# Substitutions in a minibinder against RsfS

The target is the ribosomal silencing factor RsfS from Chloroflexota.

Target sequence: MEGQTLVQVHPTSNEQDDPLALAHRILEIFEEKQAEDLLLLDMRPVTLIADYFLISTTTSARQSRAVIDEVATRIKQEMGTHPLGIHGHPESGWVIMDYGSVVVHVFDPERRAYYDLEGLWADAPVVVRVA

Starting minibinder sequence: MSRRELRRRMRRAYRRALRLGLDPDTIILILRLLKAAAELRGDDDGEDSDEEAEATVEAAEEIIEESA

The predicted pose of the binder on its target:
Amino acid sequence: MEGQTLVQVHPTSNEQDDPLALAHRILEIFEEKQAEDLLLLDMRPVTLIADYFLISTTTSARQSRAVIDEVATRIKQEMGTHPLGIHGHPESGWVIMDYGSVVVHVFDPERRAYYDLEGLWADAPVVVRVA
Amino acid sequence: MSRRELRRRMRRAYRRALRLGLDPDTIILILRLLKAAAELRGDDDGEDSDEEAEATVEAAEEIIEESA
Repeated sequence: MEGQTLVQVHPTSNEQDDPLALAHRILEIFEEKQAEDLLLLDMRPVTLIADYFLISTTTSARQSRAVIDEVATRIKQEMGTHPLGIHGHPESGWVIMDYGSVVVHVFDPERRAYYDLEGLWADAPVVVRVA
Repeated sequence: MSRRELRRRMRRAYRRALRLGLDPDTIILILRLLKAAAELRGDDDGEDSDEEAEATVEAAEEIIEESA
């Protein structure tokens, strides 16, 4: 616990922003980069760890890296927001971009089916599904 | 513990697990526990549901600590 809370002087991260707007913008970038099986879930009624999950599939580590880099670059340029962290590697088949209220999952097809994250949260409302 | 405090504790646990680079199966286990904790808490403010939710988050934290 910190002894002093900083007064926010300028927008930094997503907690004061519109998380749904952030999620939609990332989804649009995924579409432009031809990521597949896009799924935007409203997590708020089913978990406390995030407001939205965005789940996508890429078919190569190269595509995964390109999508991740493009999202990070454009979201910074357009919305002034950075991920709190990027975890995993494109070569591993599962990368997580943690924007705080929005958590982005980039899977290869095998890992998406195996971990079945969307099955774990089958009760989460679907905001958008793009095959 | 308030819902707001539980939320912060769950998010902290999740982020710690990611930063430690725990293996994917362990990350999924932690996610399952955190989902279960959220379900136990729900919209019900009962003291029993708070205790069960807190114990479930503590189990996730313990797994993370053992893996650190």

Nothing here is measured experimentally; all structures and effects on binding are computational predictions.

## The binder's helices and the target's loop around I49

Trial 1 combines L6S, L18I and R19G in the binder's first helix with L31Y in its second, and predicted affinity is far lower. In the starting design, binder L6 rests on target L48, L18 on target H87 and I96, and L31 on target W121, while R19 only grazes target H87. The variant cannot be placed reliably on the target, so there are no new contacts to examine and no one substitution to blame. The starting design remains the parent sequence.

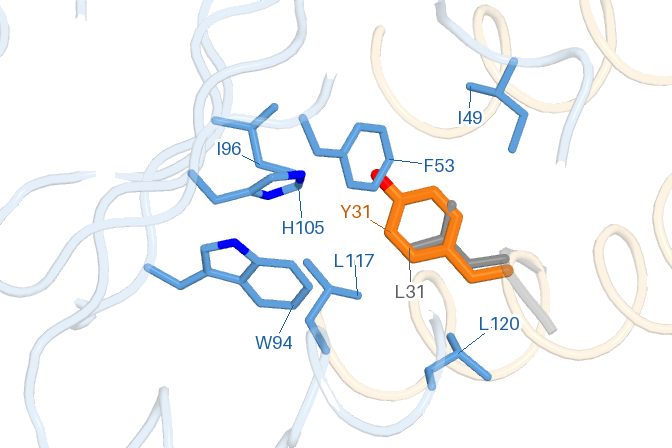
Binder L31Y near target I49, W94, L117 and L120, with the old side chain in gray, the new one in orange and target residues in blue. Only one of the repeated predictions is pictured each time, with dashes for its possible hydrogen bonds; the text goes by what most predictions agree on, which may be fewer bonds.

Trial 2 makes Y14H alone, in the first helix, and is computed to be strongly unfavorable. The tyrosine lies against target I49. Histidine keeps that contact and also reaches target V103, while binder R11 gains target A50 and binder R15 loses target L84. These shifts hardly account for so large a penalty. Possibly the smaller, more polar imidazole is a poor partner for the aliphatic side chains around it.

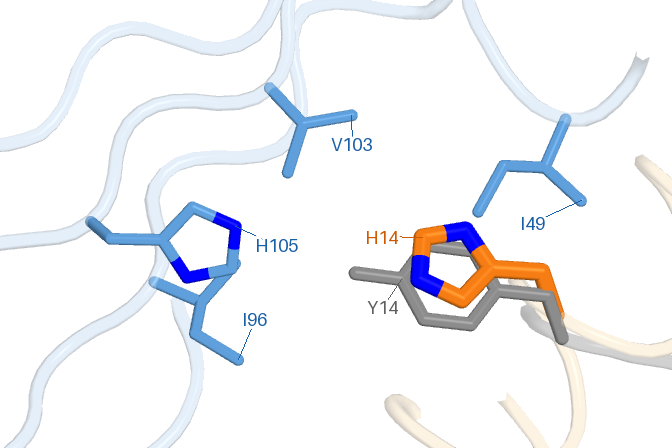
Binder Y14H beside target I49, I96, V103 and H105.

Trial 3, A38Y in the second helix, is predicted to boost binding. Alanine reaches only target T47, whereas tyrosine lies along the target loop at P45, V46, T47 and L48 and hydrogen-bonds to the backbone of P45. The likely benefit is that a broad ring covers loop surface that a methyl group leaves bare. This variant becomes the parent sequence.

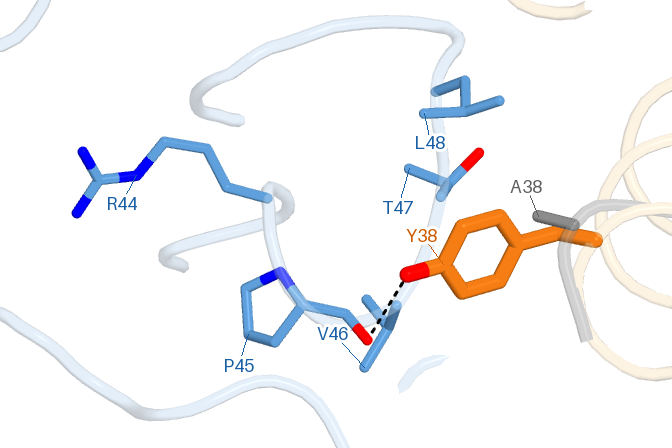
Binder A38Y with the target segment from R44 to L48.

Trial 4 introduces R7Q and R11Q in the first helix and P24D and R32H in the second, leaving predicted affinity about the same. Binder Q7 and H32 retain their predecessors' contacts with target L48 and L120, respectively. Glutamine at 11 still hydrogen-bonds to the backbone of target L48, but gives up arginine's bond to the I49 backbone and its salt bridge with D51. Binder D24 and D25 gain hydrogen bonds to target H87 and Y115, while binder L18, I28 and L34 each lose some contact. Gains and losses may cancel, and the substitutions are not kept.

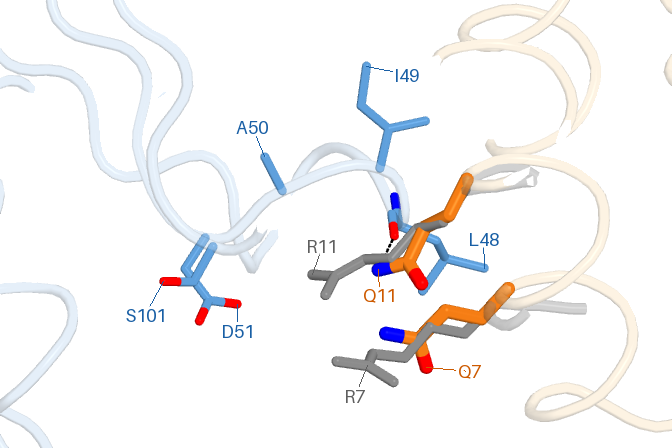
Binder R11Q and R7Q near target L48, I49, A50 and D51.

## The hydrophobic surface around target W94, L120 and W121

Trial 5 pairs M10T in the first helix with L31M in the second, and predicted affinity is higher. Threonine preserves the contacts of position 10 with target L48 and I49. In the parent sequence, binder L31 only skims the target, but methionine settles against target I49, W94, L117 and L120. Its flexible, unbranched chain may fit this surface better, although the trial does not separate the two substitutions. Binder K35 loses target L120, and binder Y38 loses its hydrogen bond to target P45, suggesting that this bond is dispensable. Both substitutions are carried forward.

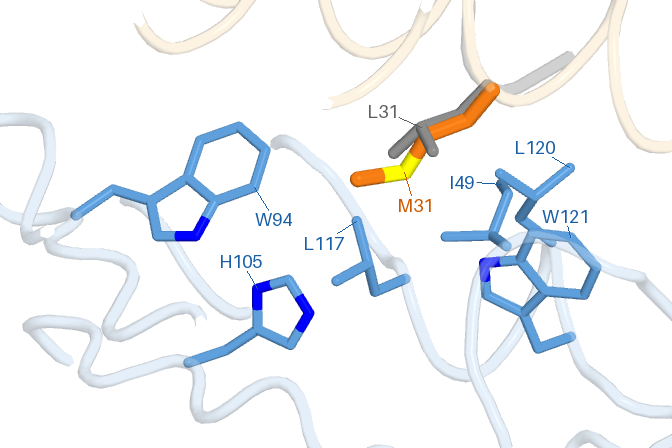
Binder L31M among target I49, W94, L117, L120 and W121.

In trial 6, Y14T, L18Y and R19S in the first helix, with E39Y in the second, are predicted to diminish binding greatly. In the parent sequence, Y14 covers target I49 and V103, L18 sits on target H87 and I96, R19 brushes target H87, and E39 lies near the like-charged target D123. No dependable bound arrangement emerges for the variant. Shrinking one packed side chain while enlarging another a turn away could spoil the fit, outweighing any relief of charge repulsion.

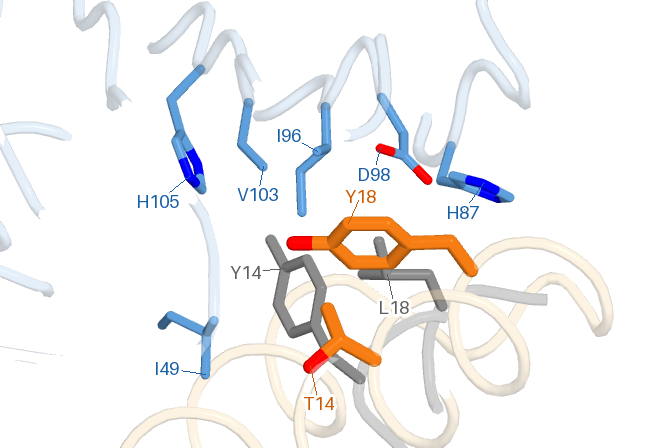
Binder L18Y and Y14T with target I49, H87, I96 and V103.

Trial 7 places I28T and K35Y in the second helix, and the pair is computed to be highly unfavorable. Binder I28 normally lies on target W94 and Y115, while K35 leans on target W121 and forms a salt bridge with D123. The variant's position on the target is uncertain. Either a hydroxyl facing the aromatic patch or a bulky, neutral replacement for the lysine could be responsible.

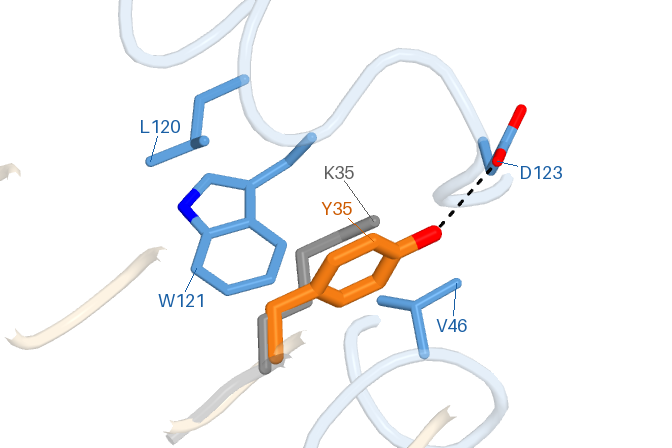
Binder K35Y near target V46, L120, W121 and D123.

## The target's V46 to D51 loop and the binder's periphery

Trial 8 brings R3L, R11H and R19E into the first helix and L34I into the second; predicted affinity is much lower. Binder L3 makes fuller contact with target L48, I34 stays on target I49, and position 19 remains marginal. Histidine at 11 still touches target I49 but loses arginine's backbone hydrogen bonds and its salt bridge with target D51. Binder T10 also loses target L48 and I49, and R15 loses target L84, which suggests a general loosening of the first helix.

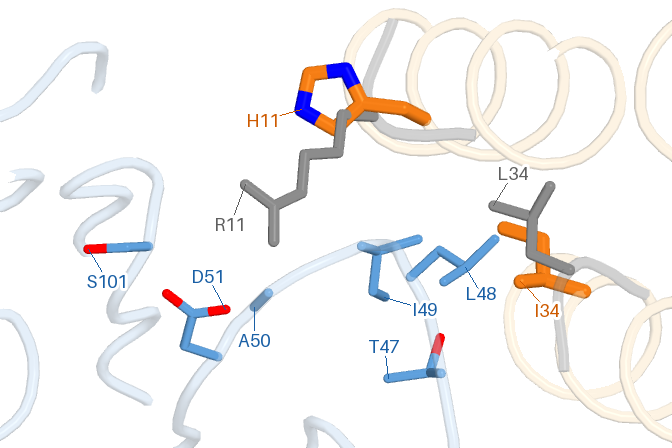
Binder R11H and L34I alongside the target loop from T47 to D51.

Trial 9 combines T10A, M31L, Y38A and the loop substitution G46D, and is predicted to diminish binding sharply. Binder A10 keeps target L48 but loses I49. Leucine at 31 meets only target W121, and alanine at 38 no longer reaches target P45 or V46. Binder position 46 has no lasting contact in either form. The combined loss of nonpolar packing is the probable cause, consistent with trials 3 and 5.

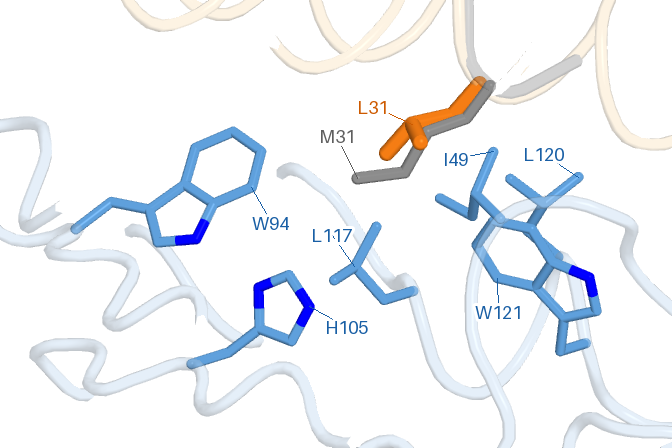
Binder M31L among target I49, W94, L117, L120 and W121.

Trial 10, S67N near the end of the third helix, is computed to be essentially neutral. Neither serine nor asparagine makes steady contact with the target, so this polar exchange presumably has little to act on. The parent sequence stands.

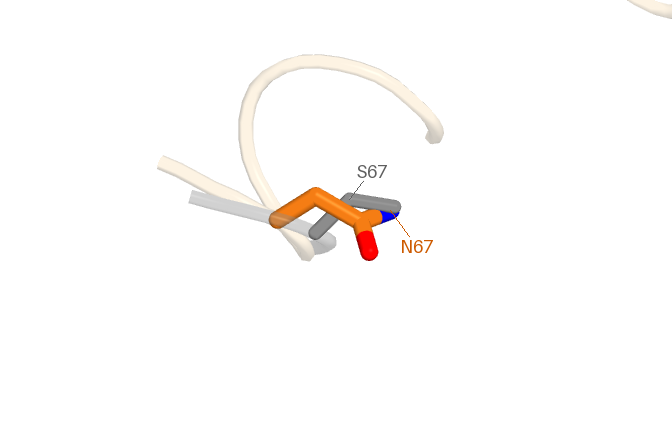
Binder S67N, with no target residue near enough to draw.

Trial 11 makes Y14F in the first helix, L40I and R41F in the second, and D45S in the following loop. The set is computed to be favorable. Only position 14 is in steady contact with the target, where phenylalanine covers I49 and V103 just as tyrosine does; elsewhere, binder Y38 loses target P45. The contacts do not explain the gain. Removing a hydroxyl from a nonpolar site could help, but so could effects of the other substitutions on the binder's fold. All four enter the parent sequence.

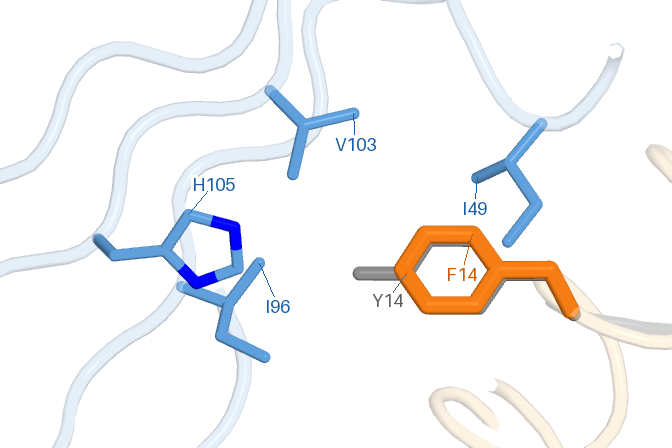
Binder Y14F beside target I49, I96, V103 and H105.

With R11K, F14Y and R15Y in the first helix and R32E in the second, trial 12 has far lower predicted affinity. Of the contacts made by binder R11, lysine keeps only the hydrogen bond to the backbone of target I49. Binder Y14 loses target V103, and Y15 gives up both the packing on target L84 and the salt bridge with D98. Binder E32 still touches target L120, while M31 loses target L117. Breaking the salt bridges at 11 and 15 together is a plausible cause, though it is not isolated.

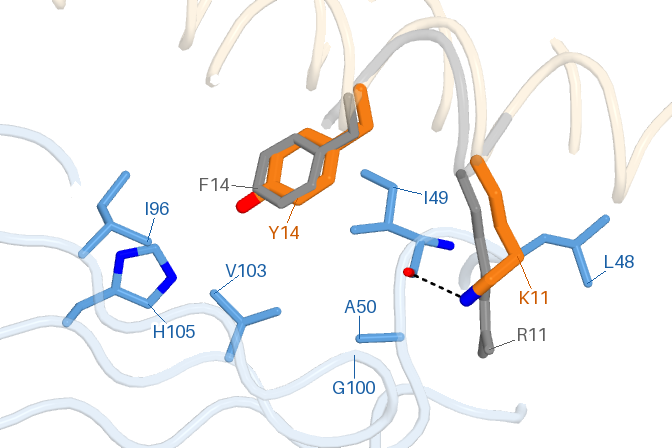
Binder R11K and F14Y with target L48, I49, A50 and V103.

Trial 13 puts phenylalanine in both contacting helices, as R11F and Y38F, with little change in predicted binding. Binder F38 spans target P45 to L48, suggesting that the ring matters more than the hydroxyl. Binder F11 loses all of arginine's polar bonds and only brushes the target. However, binder R15 leaves target L84 and hydrogen-bonds to the backbones of target I49 and G100, perhaps compensating in a way that is unavailable in trial 12. Neither substitution is kept.

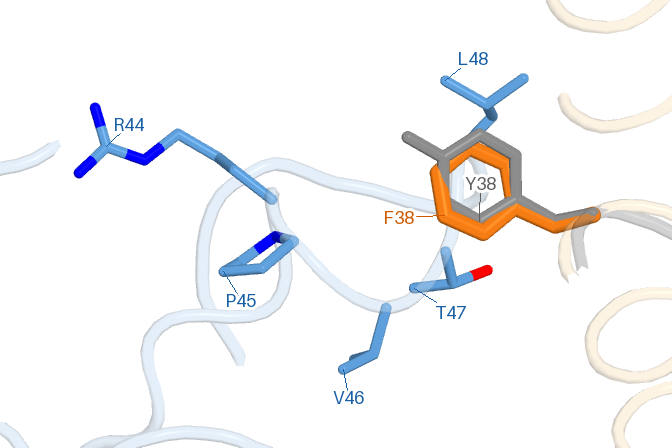
Binder Y38F with the target segment from R44 to L48.

## The second helix at target Y115 and L120

Trial 14 tests R32E alone, and predicted affinity is about unchanged. Glutamate rests on target L120 as arginine does, and binder M31 picks up target W94. Tolerance of a charge reversal suggests that the contact relies on the side chain's methylene groups. It also points to the first-helix substitutions as the source of the loss in trial 12. The parent sequence retains arginine.

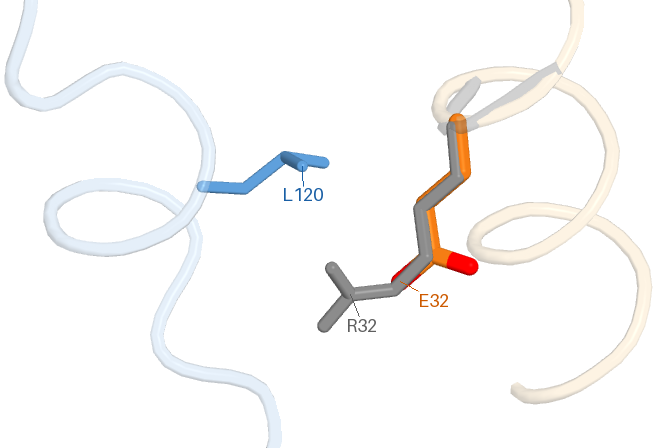
Binder R32E next to target L120.

The substitution I28V, in trial 15, is computed to be roughly neutral. Valine is one carbon smaller but still meets target W94 and Y115, and binder M31 again gains W94. Since valine and threonine are similar in size, the loss in trial 7 more likely reflects threonine's polarity, K35Y, or both. Isoleucine stays in the parent sequence.

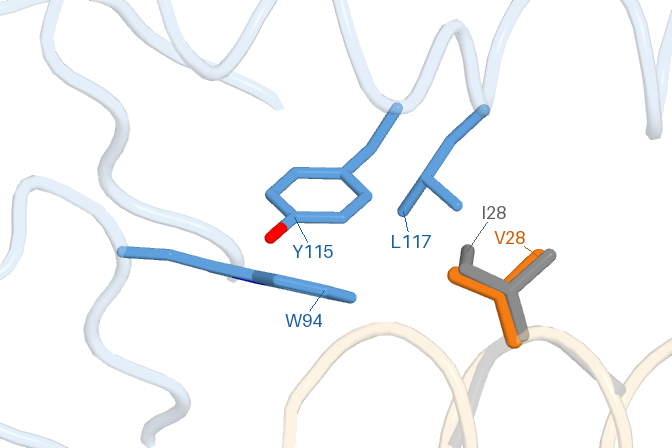
Binder I28V beside target W94, Y115 and L117.

## Around target L48 and along the second helix

Trial 16, L6I in the first helix, is predicted to diminish binding. Both isomers touch target L48, and binder Y38 even regains target P45, so the contacts offer no clear reason. Isoleucine branches closer to the backbone, which may suit the helix or the local packing less well.

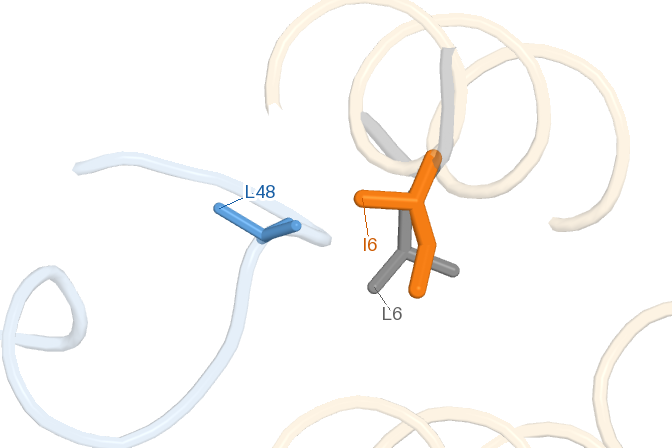
Binder L6I next to target L48.

Trial 17 makes R3Y near the start of the first helix, and predicted affinity hardly moves. Tyrosine lies against target L48, which arginine only grazes. Binder L6, R7, T10 and Y38 already surround that leucine, so further coverage may add little. The substitution is not adopted.

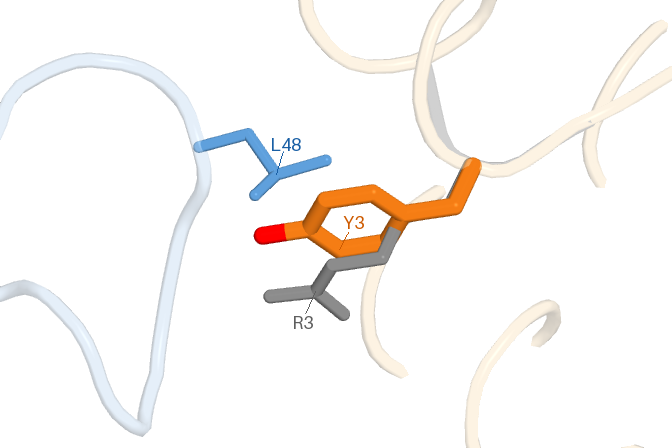
Binder R3Y next to target L48.

In trial 18, R3K joins the second-helix substitutions R32E, K35L and Y38H, and the result is computed to be very unfavorable. Contacts at binder positions 3 and 32 are unchanged. Binder L35 touches target L120 and W121 but cannot form the salt bridge with D123. Binder H38 keeps the loop contacts and adds a hydrogen bond to the backbone of target V46, while M31 trades target L120 for F53 and W94. The lost salt bridge and the more polar ring at 38 are both suspects; R32E, neutral alone, is a less likely one.

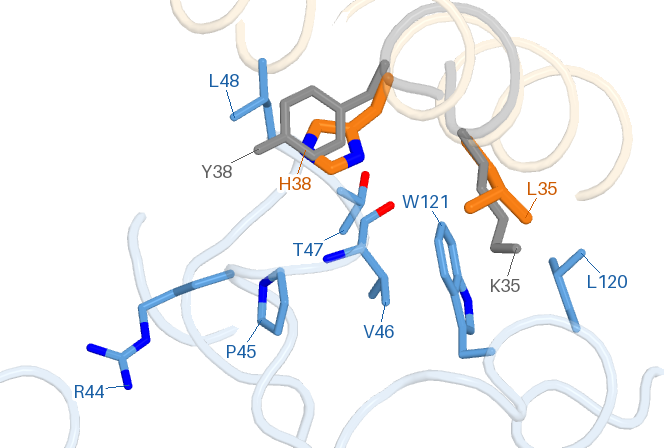
Binder Y38H and K35L with target V46, T47, L48, L120 and W121.

Trial 19 pairs I28V with D48A in the binder's third helix, and predicted binding stays about level. Binder V28 holds on to target W94 and Y115, and binder position 48 has no steady contact before or after. Binder M31 makes the same exchange of partners as in trial 18, so that shift alone probably does not explain the loss there. The parent sequence is unchanged.

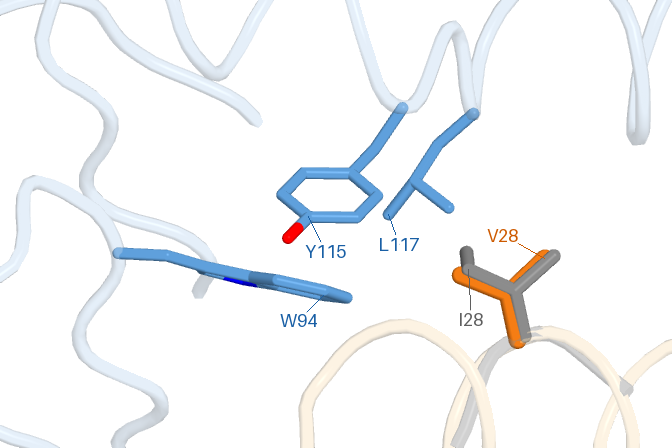
Binder I28V with target W94, Y115 and L117.

## The interface as a whole

The best design is the one from trial 11, with far higher predicted affinity than the start and a confidently modelled interface. It carries M10T, Y14F, L31M, A38Y, L40I, R41F and D45S.

Final sequence: MSRRELRRRTRRAFRRALRLGLDPDTIILIMRLLKAAYEIFGDDSGEDSDEEAEATVEAAEEIIEESA

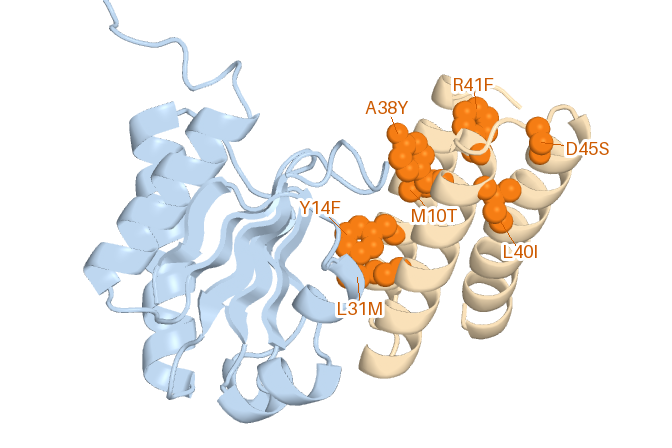
The final complex, with the target in pale blue, the binder in pale orange and side chains that differ from the start as orange spheres.

The predictions favor a binder that encloses the target's V46 to I49 loop in largely nonpolar side chains. The clearest gain comes from an aromatic ring at binder position 38, where tyrosine helps on its own and phenylalanine appears acceptable. Position 14 suits phenylalanine or tyrosine against target I49 and V103, and position 6 prefers leucine to isoleucine. Binder T10 and L34 complete this packing.

On the neighboring hydrophobic surface, the favored designs keep binder L18 against target H87 and I96, and isoleucine or valine at 28 against target W94 and Y115. They also have methionine at 31 near target L117, L120 and W121, although its benefit is seen only together with M10T.

The predictions also favor keeping basic residues opposite the target's aspartates: binder R11 with D51, R15 with D98 and K35 with D123. Binder R11 can be replaced in some combinations that retain R15. Every variant that replaces R15 or K35 has much lower predicted affinity, though always alongside other substitutions.

The changes to avoid, on these predictions, are histidine at binder position 14, isoleucine at 6, and combinations that strip away nonpolar packing or several polar anchors at once. The single substitutions tried at binder positions 3, 32 and 67 are tolerated but bring no computed gain.